The target, a bacterial four-helix bundle protein: MAGLSELEIYKIAVDLSENGWIIYEGLPKTHKYHIGDQVLRSLDSIAANIAEGYGRYHYKDSLRFYYNARGSLWEAKFWIETLNKRNLIIKDFYNPTLQMIEKEGVKLNNFINSIKRIL

The starting binder, an antibody Fv: VH: QVQLVESGGGVVRPGRSLRLSCAASGFTIRKVKTNWVRQAPGKGLEWVAYISARQKRAYYRDSVKGRFTISRDDSKNTLYLQMNSLRTEDTAVYYCARDPPQSPENPHDKYGMDVWGLGTTVTVSS VL: DIVMTQSPLSLSVTPGEPASISCRSSQSLLVKPGINLLDWYLQKPGHSPQLLIYLASKRFSGVPDRFSGSGSGTEYTLKISRVEAEDVGVYYCMQTFQEPYTFGQGTKLEIK

HC and LC denote the binder's heavy and light chains, each numbered sequentially and not by an antibody scheme. Nothing here was measured; every structure and every effect on binding was predicted.

The site was mostly helical, with an aromatic residue at its center. Target Tyr33 lay against LC Val31, Lys32 and Ile35 of CDR-L1 and against HC His108 of CDR-H3, while LC Leu37 and Thr96 met target Lys29. CDR-H3 also extended over target Trp21 and Tyr24. CDR-H2 touched target Glu18, Ile22 and Glu25 and reached a target loop running from Asn87 to Ile90. Each variant was built on the best design so far, called the template, and compared with it.

With LC K32W, predicted binding went down sharply. The lysine had rested against target Tyr33, and the tryptophan variant could not be placed on the target with confidence. A flexible lysine can lay its methylene groups along a ring and keep its charge in water, whereas a rigid indole may have been too bulky here. The starting design remained the template.

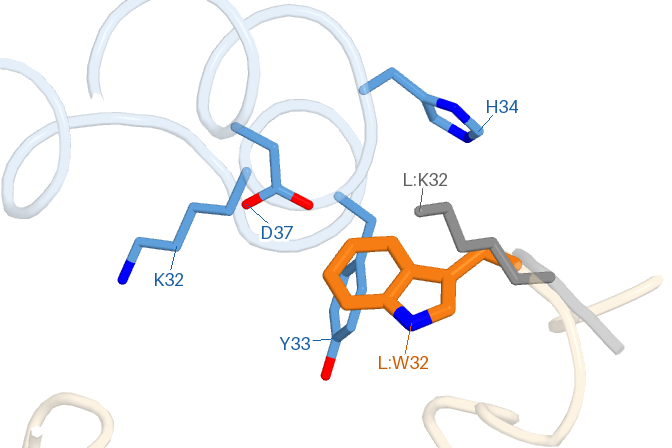
LC K32W laid onto the template's pose near target Lys32, Tyr33, His34 and Asp37, with the old side chain gray, the new one orange and target residues blue. Here and below, any dashes link polar atoms that lie close in one sampled model; the description keeps to bonds found in a majority of the models.

For the variant combining HC R54K, HC H108L, LC L37Y and LC T96Y, modelled binding deteriorated severely. HC Arg54 had formed a salt bridge with target Glu18, HC His108 had hydrogen-bonded to target Asp37, and both LC residues had touched target Lys29. No reliable pose emerged. Leucine could not supply the histidine's hydrogen bond, and the tyrosines may have crowded Lys29, but no single change could be blamed.

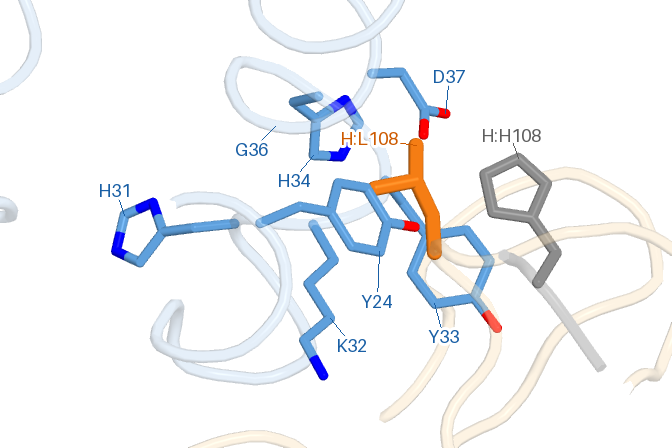
HC H108L laid onto the template's pose, with target residues including Tyr24, Tyr33 and Asp37.

The variant with HC K33D, LC K32L, LC F97H and LC E99L was expected to bind far more weakly than the template. Apart from LC Lys32 on target Tyr33, the replaced residues had been marginal: HC Lys33, LC Phe97 and LC Glu99 only grazed target Lys29, Thr30 and Pro28, respectively. The new binding mode was uncertain, and the old contacts did not reveal which change mattered.

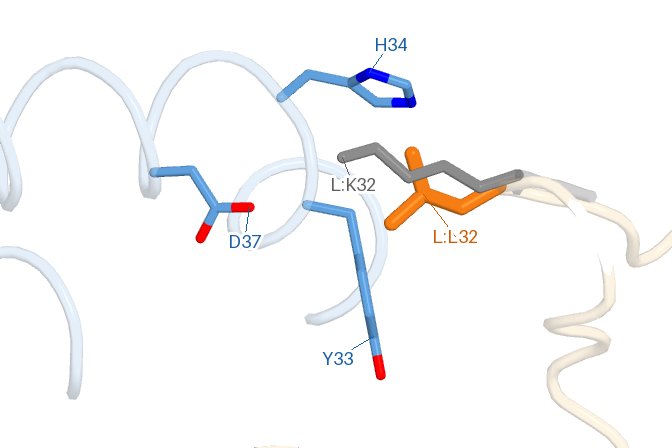
LC K32L laid onto the template's pose beside target Tyr33, His34 and Asp37.

HC K56G left predicted binding essentially unchanged. Neither lysine nor glycine at this CDR-H2 position made a lasting contact with the target. Elsewhere, target Tyr24 exchanged its hydrogen bond to the backbone of HC Pro107 for one to HC His108. The lysine side chain appeared dispensable, but removing it brought no advantage and the change was not kept.

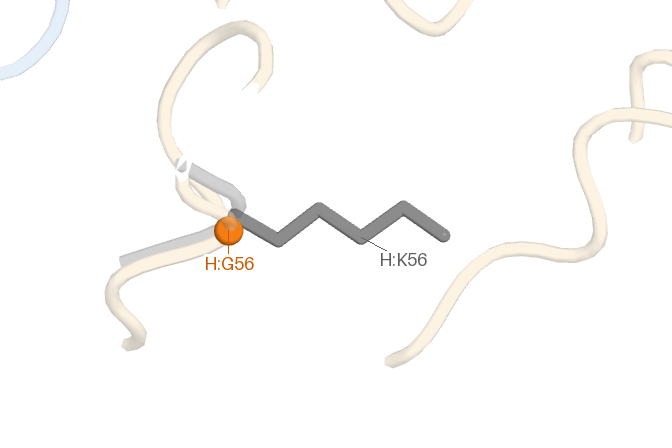
HC K56G, with no target residue close enough to be drawn.

The binder carrying HC H108Y fell far below the template in computed binding. Histidine had both packed against target Tyr33 and hydrogen-bonded to target Asp37; with tyrosine, the complex was poorly defined. Tyrosine is also aromatic and polar, but it is longer and holds its hydroxyl farther out. Together with the earlier leucine variant, this suggested a need for a compact ring with a precisely placed polar atom.

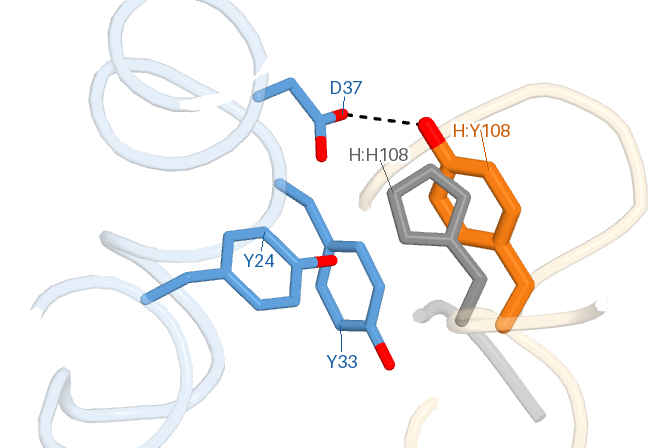
HC H108Y with target Tyr24, Tyr33 and Asp37.

With HC Y50R, HC R57K, HC Y59L and LC L55R together, predicted binding dropped steeply. HC Arg57 had hydrogen-bonded to the backbone of target Asn87 and lain along Leu88 and Ile90. Both HC tyrosines had brushed target Pro28, and LC Leu55 had just reached target Tyr33. No dependable pose was found. Added positive charge near target Lys29 or the loss of aromatic support within the binder could have contributed, though neither was tested alone.

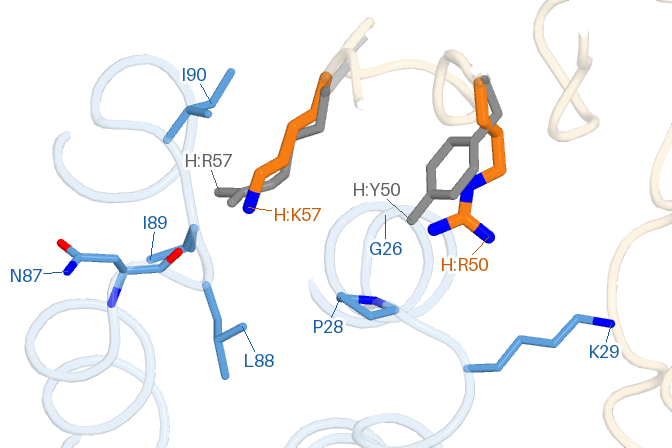
HC R57K and Y50R laid onto the template's pose, with target Gly26, Pro28, Lys29 and Asn87 to Ile90.

For the LC F97L variant, modelled binding worsened greatly. This CDR-L3 phenylalanine had made only a glancing contact with target Thr30, yet leucine left the binder without a clear placement. The direct contact did not explain so large a loss. The ring may instead have helped hold the light-chain loops in shape.

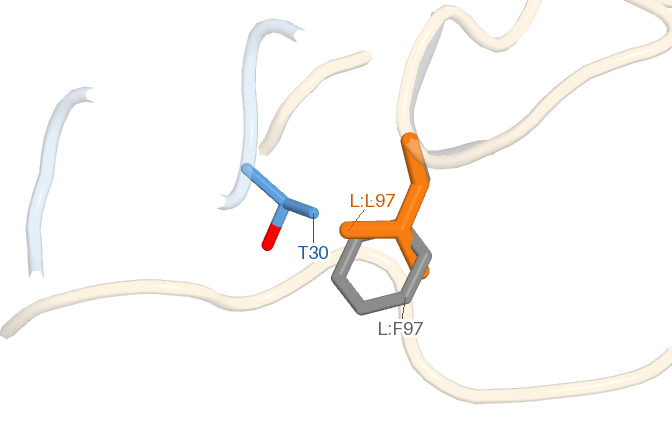
LC F97L laid onto the template's pose next to target Thr30.

The LC L37I variant was predicted to bind more weakly than the template. Leucine had fitted against target Lys29 and Thr30, and no trustworthy contacts could be assigned to isoleucine. The two residues have the same size and similar hydrophobicity, so the likely cause was shape: isoleucine branches closer to the backbone and fills space differently.

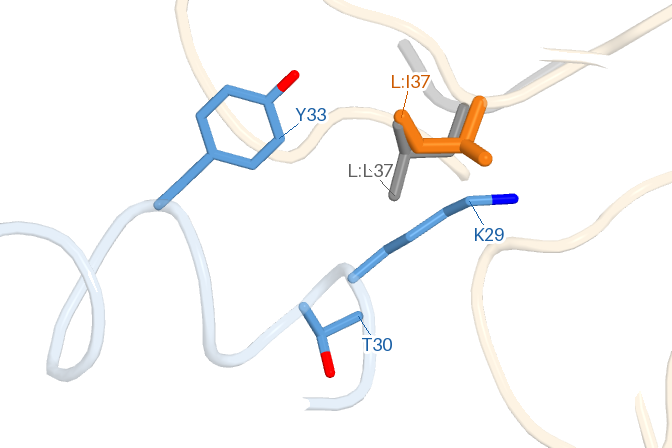
LC L37I with target Lys29, Thr30 and Tyr33.

LC E99W weakened computed binding. The glutamate had sat at the edge of the interface, just within reach of target Pro28. Aromatic rings often stack well on proline, but this variant gave no settled pose in which such a contact could be established.

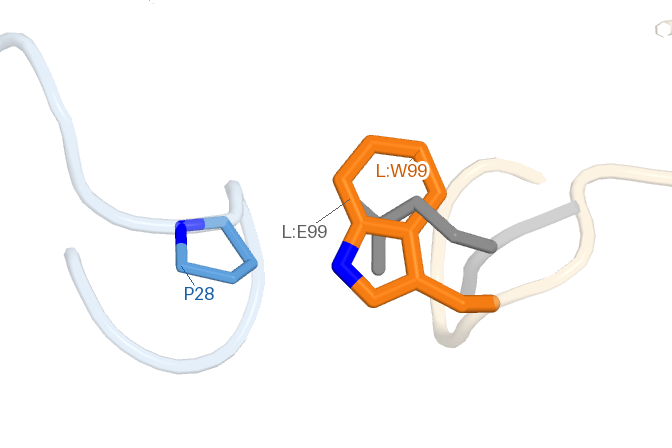
LC E99W beside target Pro28.

The binder carrying LC E99D also underperformed the template in predicted binding. Aspartate kept the charge while shortening the side chain by one methylene, and the pose again became uncertain. Since both a large aromatic residue and a shorter acid lost ground, glutamate's combination of reach and polarity may have mattered, although its faint contact with target Pro28 did not show why.

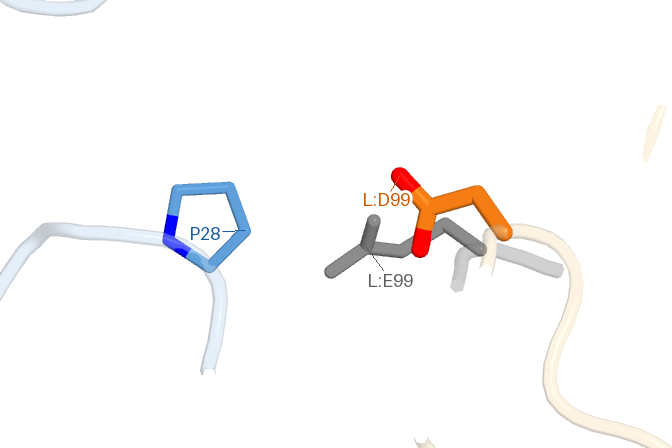
LC E99D laid onto the template's pose beside target Pro28.

With HC Q55W, modelled binding went down a long way. Glutamine had hydrogen-bonded to the backbones of target Ile22 and Ile90 and packed against Ile90, linking a helix to the neighboring loop. The tryptophan variant had no convincing pose. Despite the hydrophobic side chains nearby, this position seemed to need a slim amide that could both donate and accept hydrogen bonds.

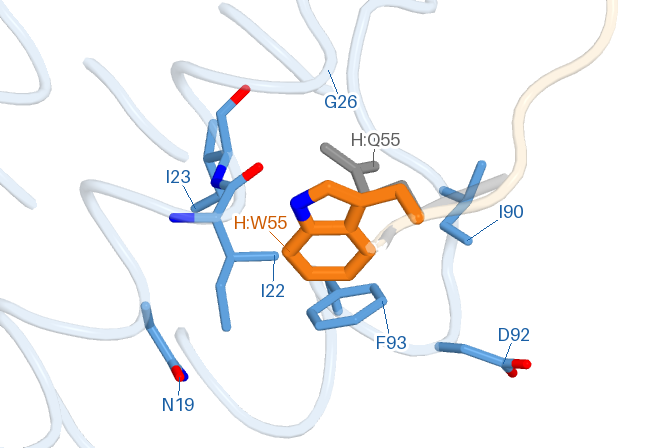
HC Q55W laid onto the template's pose, with target residues including Ile22, Ile23, Ile90 and Phe93.

For the variant combining HC S52Q, HC R54I, LC V31L and LC K32M, predicted binding deteriorated heavily. HC Ser52 had skimmed target Gly26, HC Arg54 had paired with target Glu18, and both LC residues had lined target Tyr33, with LC Val31 also touching target His34. The new interface could not be resolved. Isoleucine could not keep the salt bridge, and the larger glutamine and leucine may have lacked room, but their effects were inseparable. The template was still the starting design.

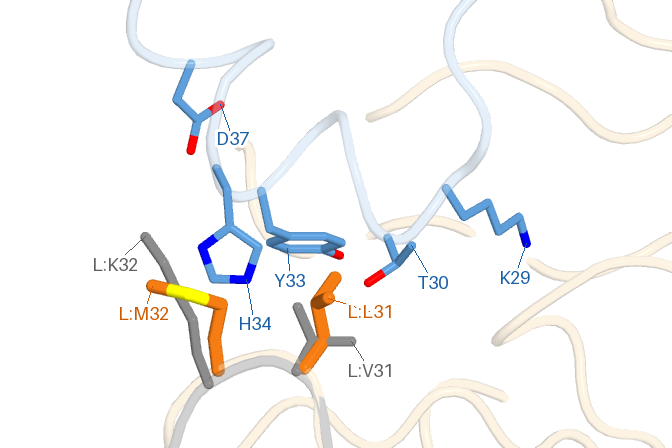
LC V31L and K32M laid onto the template's pose, with target Lys29, Thr30, Tyr33, His34 and Asp37.

The HC K33Q variant was expected to bind far more strongly than the template. The CDR-H1 lysine had been in slight contact with target Lys29, whereas glutamine made no persistent target contact. The backbone of LC Phe97 gained a hydrogen bond to target Thr30, while HC Pro107 lost its backbone hydrogen bond to target Tyr24 and its packing against target Leu40. The most plausible benefit was relief of repulsion between the two lysines. Aspartate had also removed this positive charge in an earlier variant, but its companion changes, all at LC positions that proved sensitive alone, may have masked any gain. HC K33Q was carried forward in a new template.

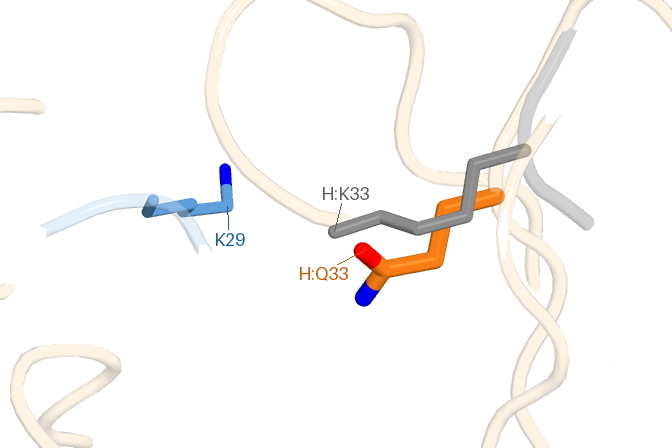
HC K33Q beside target Lys29.

HC Y111H strengthened predicted binding. Tyrosine at this CDR-H3 position had scarcely reached target Tyr33, while histidine both packed against it and formed a hydrogen bond with it. HC His108 also gained packing against target Tyr24. The smaller ring apparently fitted closer, with a nitrogen suitably placed for bonding. The change joined HC K33Q in the template.

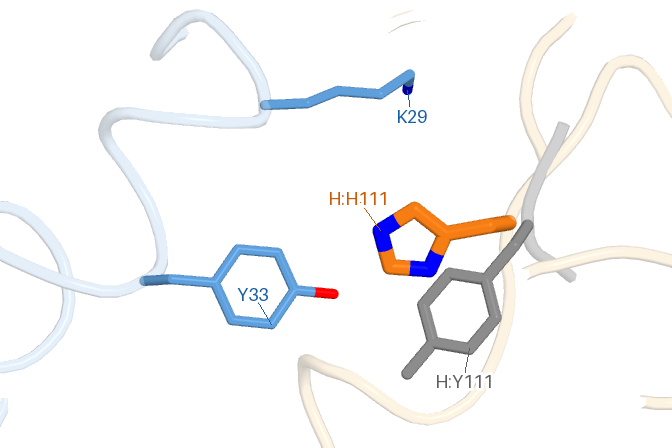
HC Y111H with target Lys29 and Tyr33.

The binder carrying LC I35V roughly matched the template in modelled binding. Valine lay against target Tyr33 as isoleucine had, suggesting that the extra carbon contributed little and either beta-branched residue would serve. The template kept isoleucine.

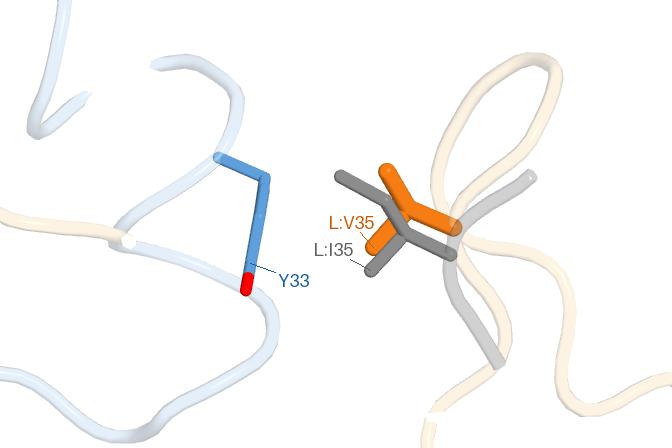
LC I35V beside target Tyr33.

With HC R54F, HC R57Y, LC K32M and LC T96E, computed binding fell sharply. HC Phe54 preserved packing against target Ile22 and Glu25 but lost the arginine's salt bridge, which in this template went to Glu25. HC Tyr57 stayed on the target loop, hydrogen-bonding to the backbone of Ile89 instead of Asn87. LC Met32 still touched target Tyr33, and LC Glu96 added a salt bridge to target Lys29.

Elsewhere, HC His108 gained packing against target Asp37, but LC Leu37 came away from target Lys29, and the hydrogen bonds from HC Gln102 to target Lys32 and from the LC Phe97 backbone to target Thr30 disappeared. These losses apparently outweighed the attractive new contacts. No change could be singled out, and none was kept.

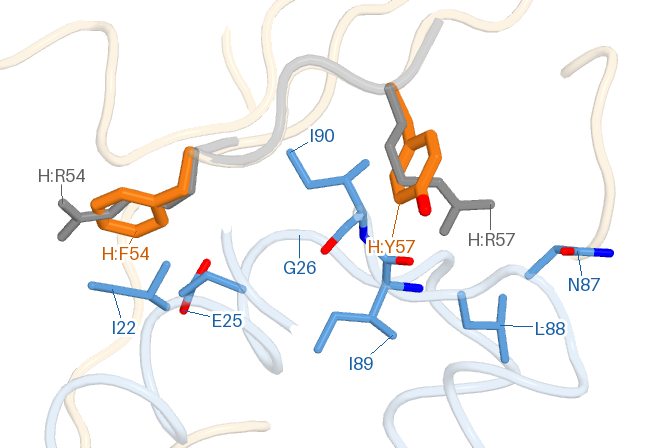
HC R57Y and R54F with target Ile22, Glu25, Gly26 and Asn87 to Ile90.

For the variant combining HC R57M, HC P104R, HC H111D and LC I35V, predicted binding improved. HC Pro104 had simply rested on target Trp21. Arginine kept that contact, formed salt bridges with target Glu18 and Asp44, and hydrogen-bonded to the side chain and backbone of target Ser17. HC Asp111 gave up the histidine's contacts with target Tyr33 for packing and a salt bridge with target Lys29. HC Met57 stayed against target Leu88 and Ile90 without the hydrogen bond to Asn87, and LC Val35 stayed against target Tyr33. HC Gln102 gained packing against target Lys32, while LC Val31 lost contact with target Thr30.

The new charge pairs offered the likeliest explanation, since LC I35V had been neutral alone, but none of the HC changes was isolated. All four changes were carried forward.

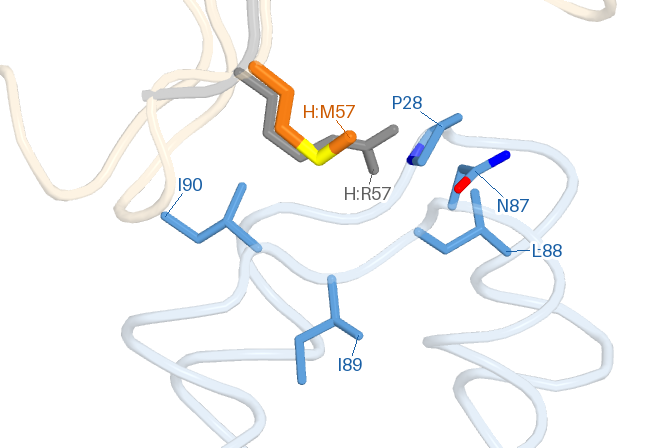
HC R57M with target Pro28 and Asn87 to Ile90.

That variant was the best design overall, with predicted binding far stronger than at the start. It differed from the starting binder by HC K33Q, HC R57M, HC P104R, HC Y111D and LC I35V.

Its sequence: VH: QVQLVESGGGVVRPGRSLRLSCAASGFTIRKVQTNWVRQAPGKGLEWVAYISARQKMAYYRDSVKGRFTISRDDSKNTLYLQMNSLRTEDTAVYYCARDPPQSRENPHDKDGMDVWGLGTTVTVSS VL: DIVMTQSPLSLSVTPGEPASISCRSSQSLLVKPGVNLLDWYLQKPGHSPQLLIYLASKRFSGVPDRFSGSGSGTEYTLKISRVEAEDVGVYYCMQTFQEPYTFGQGTKLEIK

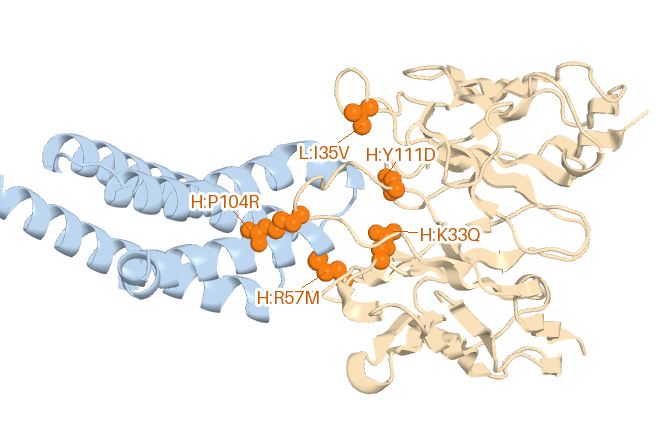
The whole final complex, with the target pale blue, the binder pale orange and the side chains that differ from the start shown as orange spheres.

The predictions favored a binder that complemented the target's local charges. Around target Lys29, that meant neutral glutamine in place of lysine at HC 33, the largest gain from a single change, along with salt bridges from HC Asp99 and Asp111 and packing from LC Leu37 and Thr96. Histidine at HC 111 offered an alternative directed at target Tyr33. The target's acidic residues were met by long basic side chains, HC Arg54 at Glu25 and HC Arg104 across Trp21 to Glu18 and Asp44, although support for these arginines and for HC Asp111 came only from combined changes.

The predictions also favored compact polar residues where hydrogen bonds appeared to need an exact fit: HC His108 among target Tyr24, Tyr33 and Asp37, and HC Gln55, which in the best design bonded to the backbone of target Leu88 and Ile90. Target Tyr33 was best flanked by LC Val31, LC Lys32 and either valine or isoleucine at LC 35. A long, flexible arginine or methionine at HC 57 covered the hydrophobic target loop, and HC 56 tolerated glycine. The changes to avoid were larger aromatic residues at LC 32, HC 55 and HC 108, beta-branching at LC 37, and replacement of LC Phe97 or Glu99, whose light contacts with the target understated their predicted importance.